# A nanobody against group V phospholipase A2

The starting design is a nanobody (VHH) that sets all three of its CDR loops against group V phospholipase A2, a secreted enzyme that hydrolyses phospholipids.

Target sequence: MKGLLPLAWFLACSVPAVQGGLLDLKSMIEKVTGKNALTNYGFYGCYCGWGGRGTPKDGTDWCCWAHDHCYGRLEEKGCNIRTQSYKYRFAWGVVTCEPGPFCHVNLCACDRKLVYCLKRNLRSYNPQYQYFPNILCS

Starting nanobody: QVQLAESGGGLVQPGGSLRLSCSASGGFSRLFKFGWYRQAPGKQRELVASILSLFEIITNYADSVKGRFTISRDNVEKRVYLEMNNLKPEDTAVYYCNAKNKASEYWGQGTQVTVSS

A model of the two together, with the target as the first chain:
């Protein structure tokens, strides 16, 4: 790591740093839906991108609503959703969460439910909601 | 109701360093974008640095601070920092923490940074 820091710092103003548990979510979304997570779901509707309000716009947005609540329950139980990583496998359309401690297993389960829901709603995905302004959420 | 609190401001000589810190009263994990803004007397508030942390981390800096300032987010400590090095008199301002979730935008009350010999 130290041997790469000087070079990385010359390039560093735009170099992304890896997040633990949200990287697992990113990976799962992209493997299951085939869509880039940030650009397709980072700002979608009223709930994709976390901390939303109002009535969800469509099926995809309802998936994100449910996921926000799933994460909220885990935070109440003491899980750190931004640092907790987990292991999962994806094969033949099936997400399998590896066994582990409470926060590992339940965070993976929240993400699994999300990605299955997103996949079921791919046909109704609406590009007009891709970068949806928060002020229109009521 | 999220409230942001800044700390780490103060008086420093040119060439010196300061580290600003921002914390949230609750909901830190839901805040996916933080920014540091500054406002000098008689000037409009301007963006200094921002950090987006959704699936990836993306940082941006004002040209006037590139190479001298570093924004970072610590999810264990639940704080966002602005490391300010090689400070210049023109960096003198009130520095504000800004944060967003999907629903709302939040501002801190500000911390004074004064760079003076």
């Amino acid at each position: 790591m130290k041997g790469l820091l000087p070079l990385a710092w010359f390039l560093a103003c735009s170099v992304p740093a890896v997040q633990g548990g949200l990287l697992d979510l990113k990976s799962m979304i992209e493997k299951v839906t085939g869509k880039n997570a940030l650009t397709n779901y980072g700002f979608y509707g009223c709930y994709c991108g976390w901390g939303g309000r109002g009535t969800p716009k469509d099926g995809t947005d309802w998936c994100c609503w449910a996921h926000d609540h799933c994460y909220g329950r885990l935070e109440e139980k003491g899980c750190n959703i931004r640092t907790q990583s987990y292991k999962y496998r994806f094969a033949w359309g099936v997400v399998t969460c590896e066994p582990g401690p409470f926060c590992h297993v339940n965070l993976c389960a929240c993400d699994r439910k999300l990605v299955y829901c997103l996949k079921r709603n791919l046909r109704s995905y609406n590009p007009q909601y891709q970068y949806f302004p928060n002020i229109l959420c009521s | 109701q999220v409230q942001l609190a800044e700390s780490g401001g103060g008086l420093v000589q040119p060439g010196g360093s300061l580290r600003l810190s921002c914390s949230a009263s609750g909901g830190f994990s839901r805040l996916f974008k933080f920014g540091w803004y500054r406002q000098a007397p008689g000037k409009q508030r301007e963006l200094v640095a921002s950090i987006l942390s959704l699936f990836e981390i993306i940082t941006n800096y004002a040209d006037s601070v590139k190479g001298r300032f570093t924004i970072s987010r610590d999810n264990v400590e639940k704080r966002v920092y602005l490391e300010m090095n090689n400070l210049k008199p023109e960096d003198t301002a009130v520095y504000y923490c800004n944060a967003k979730n999907k629903a709302s935008e939040y501002w801190g009350q500000g911390t004074q940074v004064t760079v003076s010999s």

Numbering is sequential along each chain and follows no antibody scheme. CDR1 lies by target Trp50, Glu75 and Arg82. CDR2 also reaches Arg82 and covers a largely hydrophobic patch around target Leu25, Ile29 and Leu38. CDR3 runs along the target's glycine-rich loop, from Phe43 to Arg53.

All structures and binding effects here come from computation, not from measurement. Each candidate is made from, and compared with, the best design so far, called the reference.

## CDR1 and CDR3 around the glycine-rich loop

What does Leu31Ile do in CDR1? It brings a large predicted loss. Binder Leu31 only grazes target Arg82, yet the candidate has no reliable pose. So slight a contact does not explain the result.

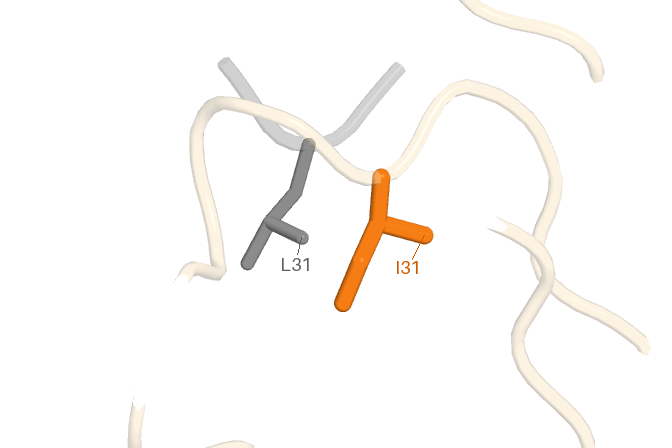
Leu31Ile, with no target residue near enough to draw; close-ups show old side chains in gray, new ones in orange and target residues in blue. These views use one predicted model apiece and draw its polar contacts as dashes; the text counts only contacts that most of the models share.

How does Ala103Thr fare in CDR3? Computed binding goes down sharply. Binder Ala103 hydrogen-bonds through its backbone to target Gly51 and Asn134 and rests against Gly52 and Arg53. The candidate cannot be placed confidently, perhaps because a larger side chain disturbs this close approach.

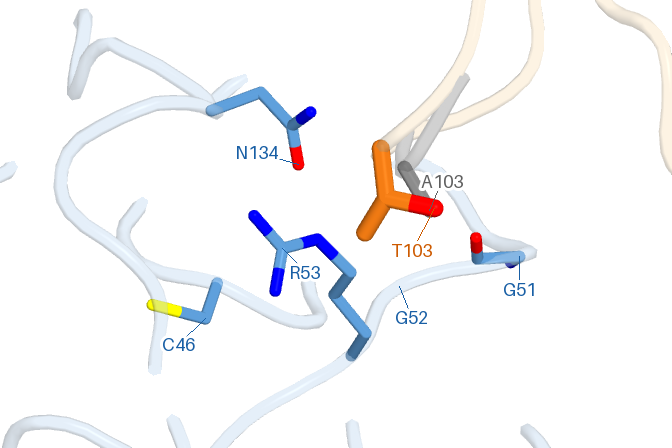
Ala103Thr overlaid on the reference pose, near target Gly51, Arg53 and Asn134.

What follows from Arg30Glu in CDR1? The substitution is predicted to be strongly deleterious. Binder Arg30 lies against target Trp50 and forms a salt bridge with Glu75. Glutamate yields no dependable pose, plausibly because it puts a negative charge beside that acidic residue.

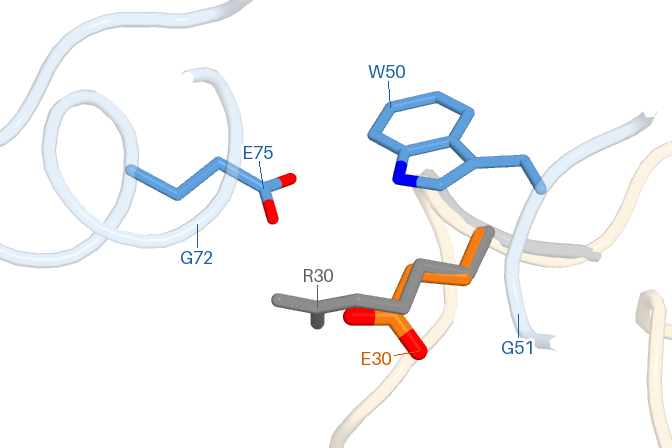
Arg30Glu overlaid on the reference pose, near target Trp50 and Glu75.

## CDR1 and CDR2, from target Arg82 to Leu38

What is the effect of Ser53Asp in CDR2? It gives a predicted gain, and this candidate becomes the reference. Binder Asp53 keeps serine's backbone hydrogen bond to target Arg82 and adds a salt bridge to it, while binder Glu56 gains contact with target Leu38. The new charge pair is the likeliest source of the gain.

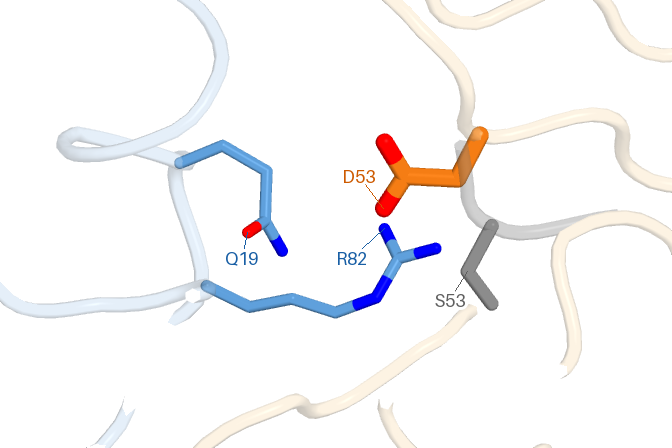
Ser53Asp with target Gln19 and Arg82.

How does CDR1 respond to Ser29Met? The predicted loss is large. Binder Ser29 hydrogen-bonds to target Glu75 and, through its backbone, to Arg82. Methionine is longer and has no hydroxyl, either of which could explain why no convincing pose emerges.

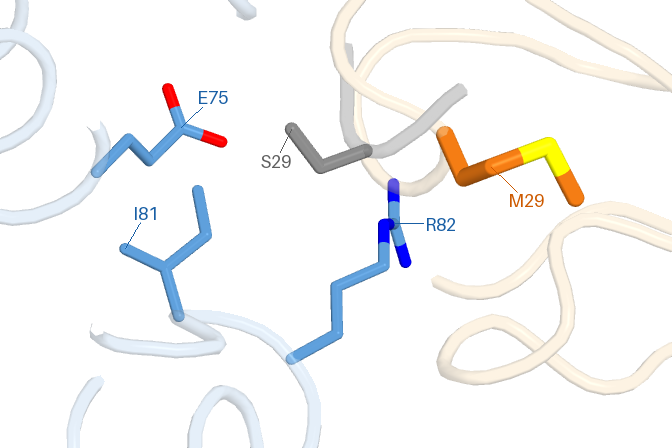
Ser29Met overlaid on the reference pose, near target Glu75, Ile81 and Arg82.

What happens with Leu54Thr in CDR2? Computed binding drops steeply. Binder Leu54 nestles against target Leu38, Gly42 and Phe43. Shorter, more polar threonine probably covers this nonpolar surface poorly, though the candidate's placement is uncertain.

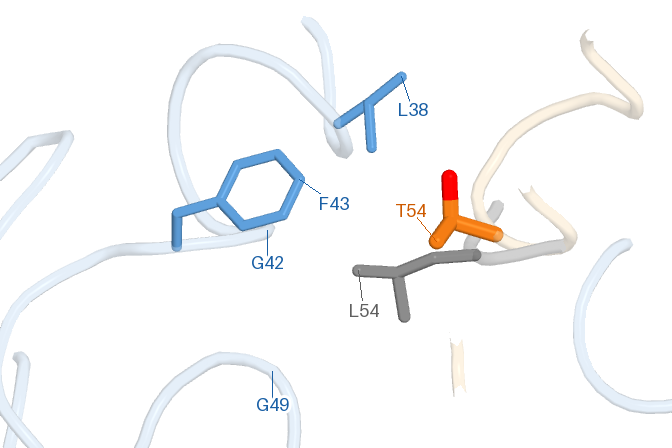
Leu54Thr overlaid on the reference pose, near target Leu38, Gly42 and Phe43.

## CDR3 along the target backbone

What does Ala103Gln change? Computed binding goes down. Glutamine touches target Gly52 and hydrogen-bonds to its backbone, but alanine's backbone bonds to target Gly51 and Asn134 disappear. Binder Asn101 also loses contact with target Gly51, and binder Lys102 loses its bond to target Phe132. The new bond apparently cannot repay these losses along the loop.

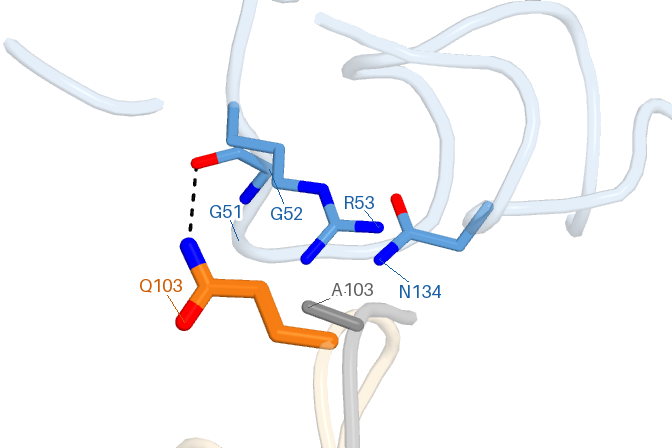
Ala103Gln with target Gly51, Gly52 and Asn134.

How does Lys102Ser compare with the reference? It is predicted to be highly deleterious. Binder Lys102 hydrogen-bonds to the backbone of target Phe43, Gly45 and Phe132, and its own backbone pairs with that of target Trp50. An amine on a long chain suits backbone carbonyls. Serine is presumably too short to reach them, and no trustworthy pose results.

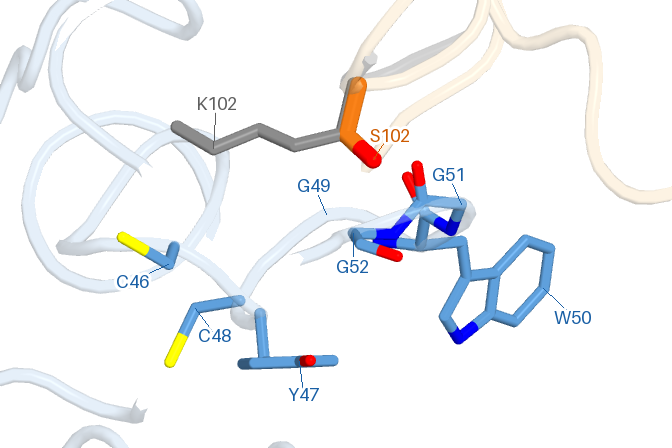
Lys102Ser overlaid on the reference pose, near target Cys46 through Gly52.

## Around target Arg82 and Trp50

What comes of Asp53Thr in CDR2? The result is a predicted loss, so Asp53 stays. Threonine keeps the backbone bond to target Arg82 but replaces the salt bridge with a hydrogen bond. Since aspartate outranks both serine and threonine, its charge appears to matter.

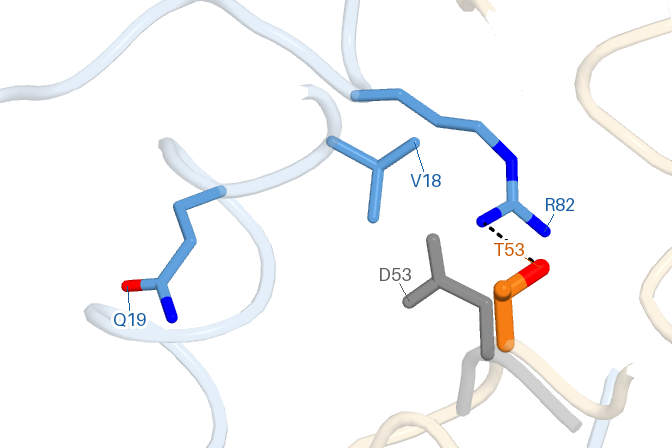
Asp53Thr with target Val18, Gln19 and Arg82.

What does Arg30Ser do in CDR1? Computed binding goes up sharply, and the reference now carries both Ser30 and Asp53. Serine stays against target Trp50 but gives up the salt bridge with Glu75. Binder Ser29 and Phe32 now meet Trp50 too, and binder Lys102 gains packing with target Phe43.

Some packing is lost: binder Ser29 with target Arg82, binder Leu54 with target Phe43, and binder Lys102 with target Gly51. A small, neutral residue may let CDR1 settle around the tryptophan without the repulsion that glutamate would bring. A salt bridge, then, is not always worth keeping.

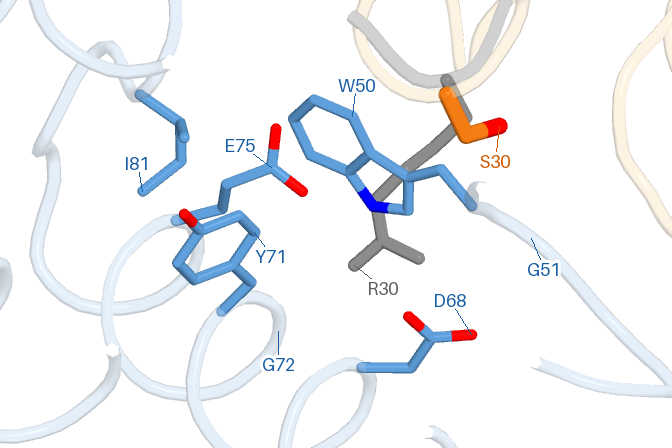
Arg30Ser with target Trp50, Tyr71 and Glu75.

How does Leu31Gln fare next door? It brings a large predicted loss. Binder Leu31 still only brushes target Arg82, and glutamine leaves the pose unresolved. Contacts explain neither this result nor that of isoleucine, so leucine may instead support the shape of CDR1.

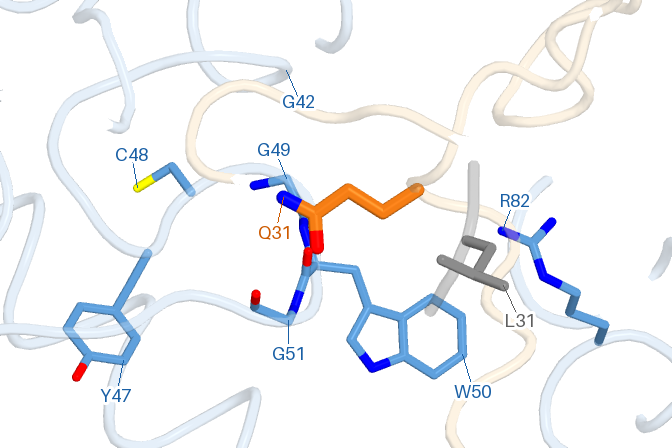
Leu31Gln overlaid on the reference pose, near target Gly49, Trp50 and Arg82.

## Backbone contacts in CDR3 and CDR1

What follows from Ala103Ile? Computed binding falls far below the reference. Isoleucine touches target Gly52, Arg53 and Asn134, but the backbone bonds to Gly51 and Asn134 are gone. Together with threonine and glutamine, this suggests that extra bulk here, polar or not, displaces the binder's backbone.

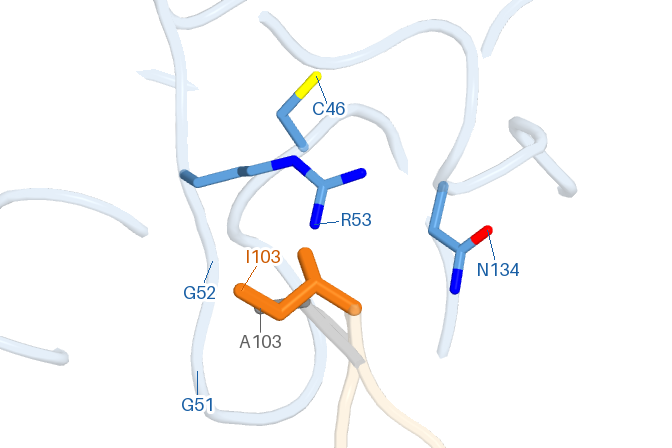
Ala103Ile with target Gly51, Gly52, Arg53 and Asn134.

What is the effect of Ser29Ile? It is predicted to be strongly deleterious. Binder Ser29 now touches target Trp50 while bonding to Glu75 and Arg82. Like methionine, isoleucine gives no reliable pose, which points to a need for a small hydrogen-bond donor.

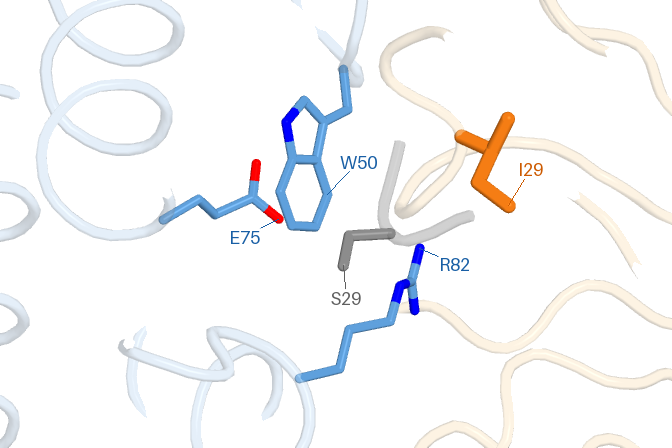
Ser29Ile overlaid on the reference pose, near target Trp50, Glu75 and Arg82.

## CDR2 against the target helices

What happens with Glu56Gln? A large predicted loss follows. Binder Glu56 lies against target Lys26 and Leu38, whereas the candidate cannot be placed with confidence. Glutamine is similar in size but neutral, so attraction to Lys26 may matter, although the salt bridge this pair forms in the starting design is absent from the reference.

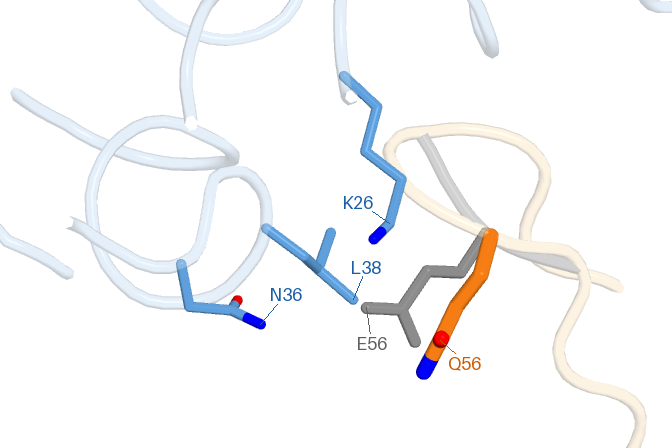
Glu56Gln overlaid on the reference pose, near target Lys26, Asn36 and Leu38.

How does Leu54Ile compare? Computed binding goes down steeply. Binder Leu54 now contacts target Leu38, Gly42 and Gly49, and its isomer finds no convincing pose. Isoleucine and threonine both branch next to the backbone, so shape seems to count beyond hydrophobicity.

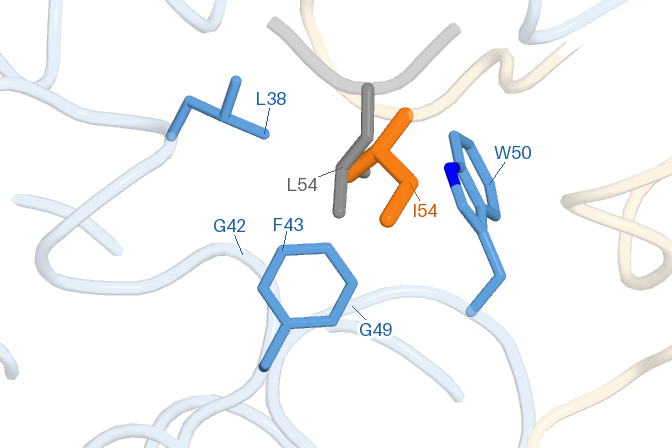
Leu54Ile with target Leu38, Gly42, Phe43 and Gly49.

What does Glu56Ile do? It is predicted to be highly deleterious. Isoleucine could in principle suit target Leu38, but it offers no charge to Lys26, and the pose is uncertain. As with glutamine, the missing carboxylate is a plausible cause.

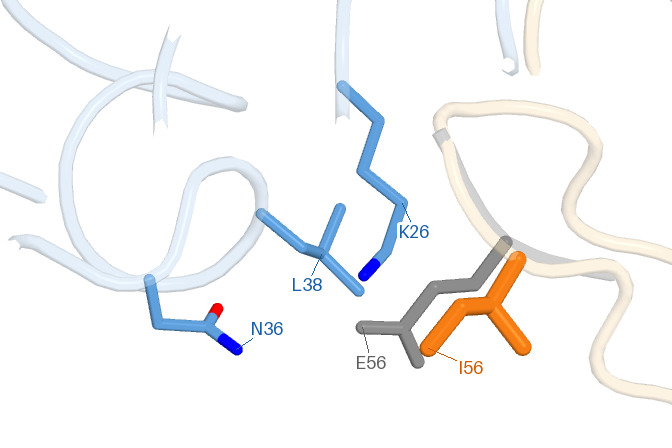
Glu56Ile overlaid on the reference pose, near target Lys26, Asn36 and Leu38.

What comes of Ile57Leu? The predicted loss is large. Binder Ile57 has no consistent target contact in the reference, yet leucine leaves the complex poorly defined. The contacts offer no explanation.

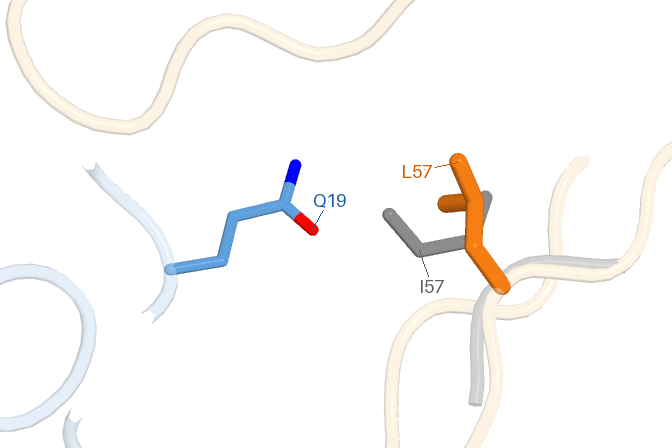
Ile57Leu overlaid on the reference pose, near target Gln19.

## The interface as a whole

The best design is Arg30Ser + Ser53Asp, which shows a large predicted gain over the start and a confidently modelled interface.

Final nanobody: QVQLAESGGGLVQPGGSLRLSCSASGGFSSLFKFGWYRQAPGKQRELVASILDLFEIITNYADSVKGRFTISRDNVEKRVYLEMNNLKPEDTAVYYCNAKNKASEYWGQGTQVTVSS

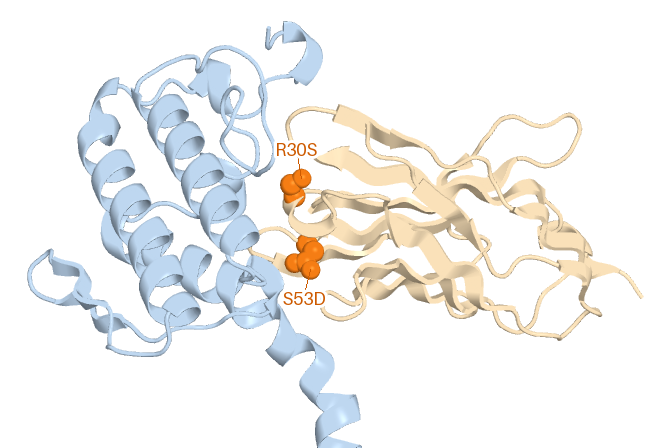
The final complex, with the target pale blue, the binder pale orange and the side chains of binder Ser30 and Asp53 as orange spheres.

In CDR1, the predictions favor small polar residues: Ser29 bonding to target Glu75, and Ser30 joining it and binder Phe32 around target Trp50. In CDR2, they favor acidic Asp53 and Glu56 facing target Arg82 and Lys26, respectively, with binder Leu54 on the hydrophobic patch around target Leu38. Binder Leu52 and Phe55 share that patch but, like Phe32, are untested. In CDR3, they favor long, positive Lys102 and compact Ala103, which both hydrogen-bond to the backbone of the target's glycine-rich loop.

The predictions disfavor bulk at binder positions 29 and 103, negative charge at 30, loss of charge at 53, 56 or 102, and branching next to the backbone at 54. They also favor keeping binder Leu31 and Ile57, where even an isomer is predicted to be costly despite little contact with the target.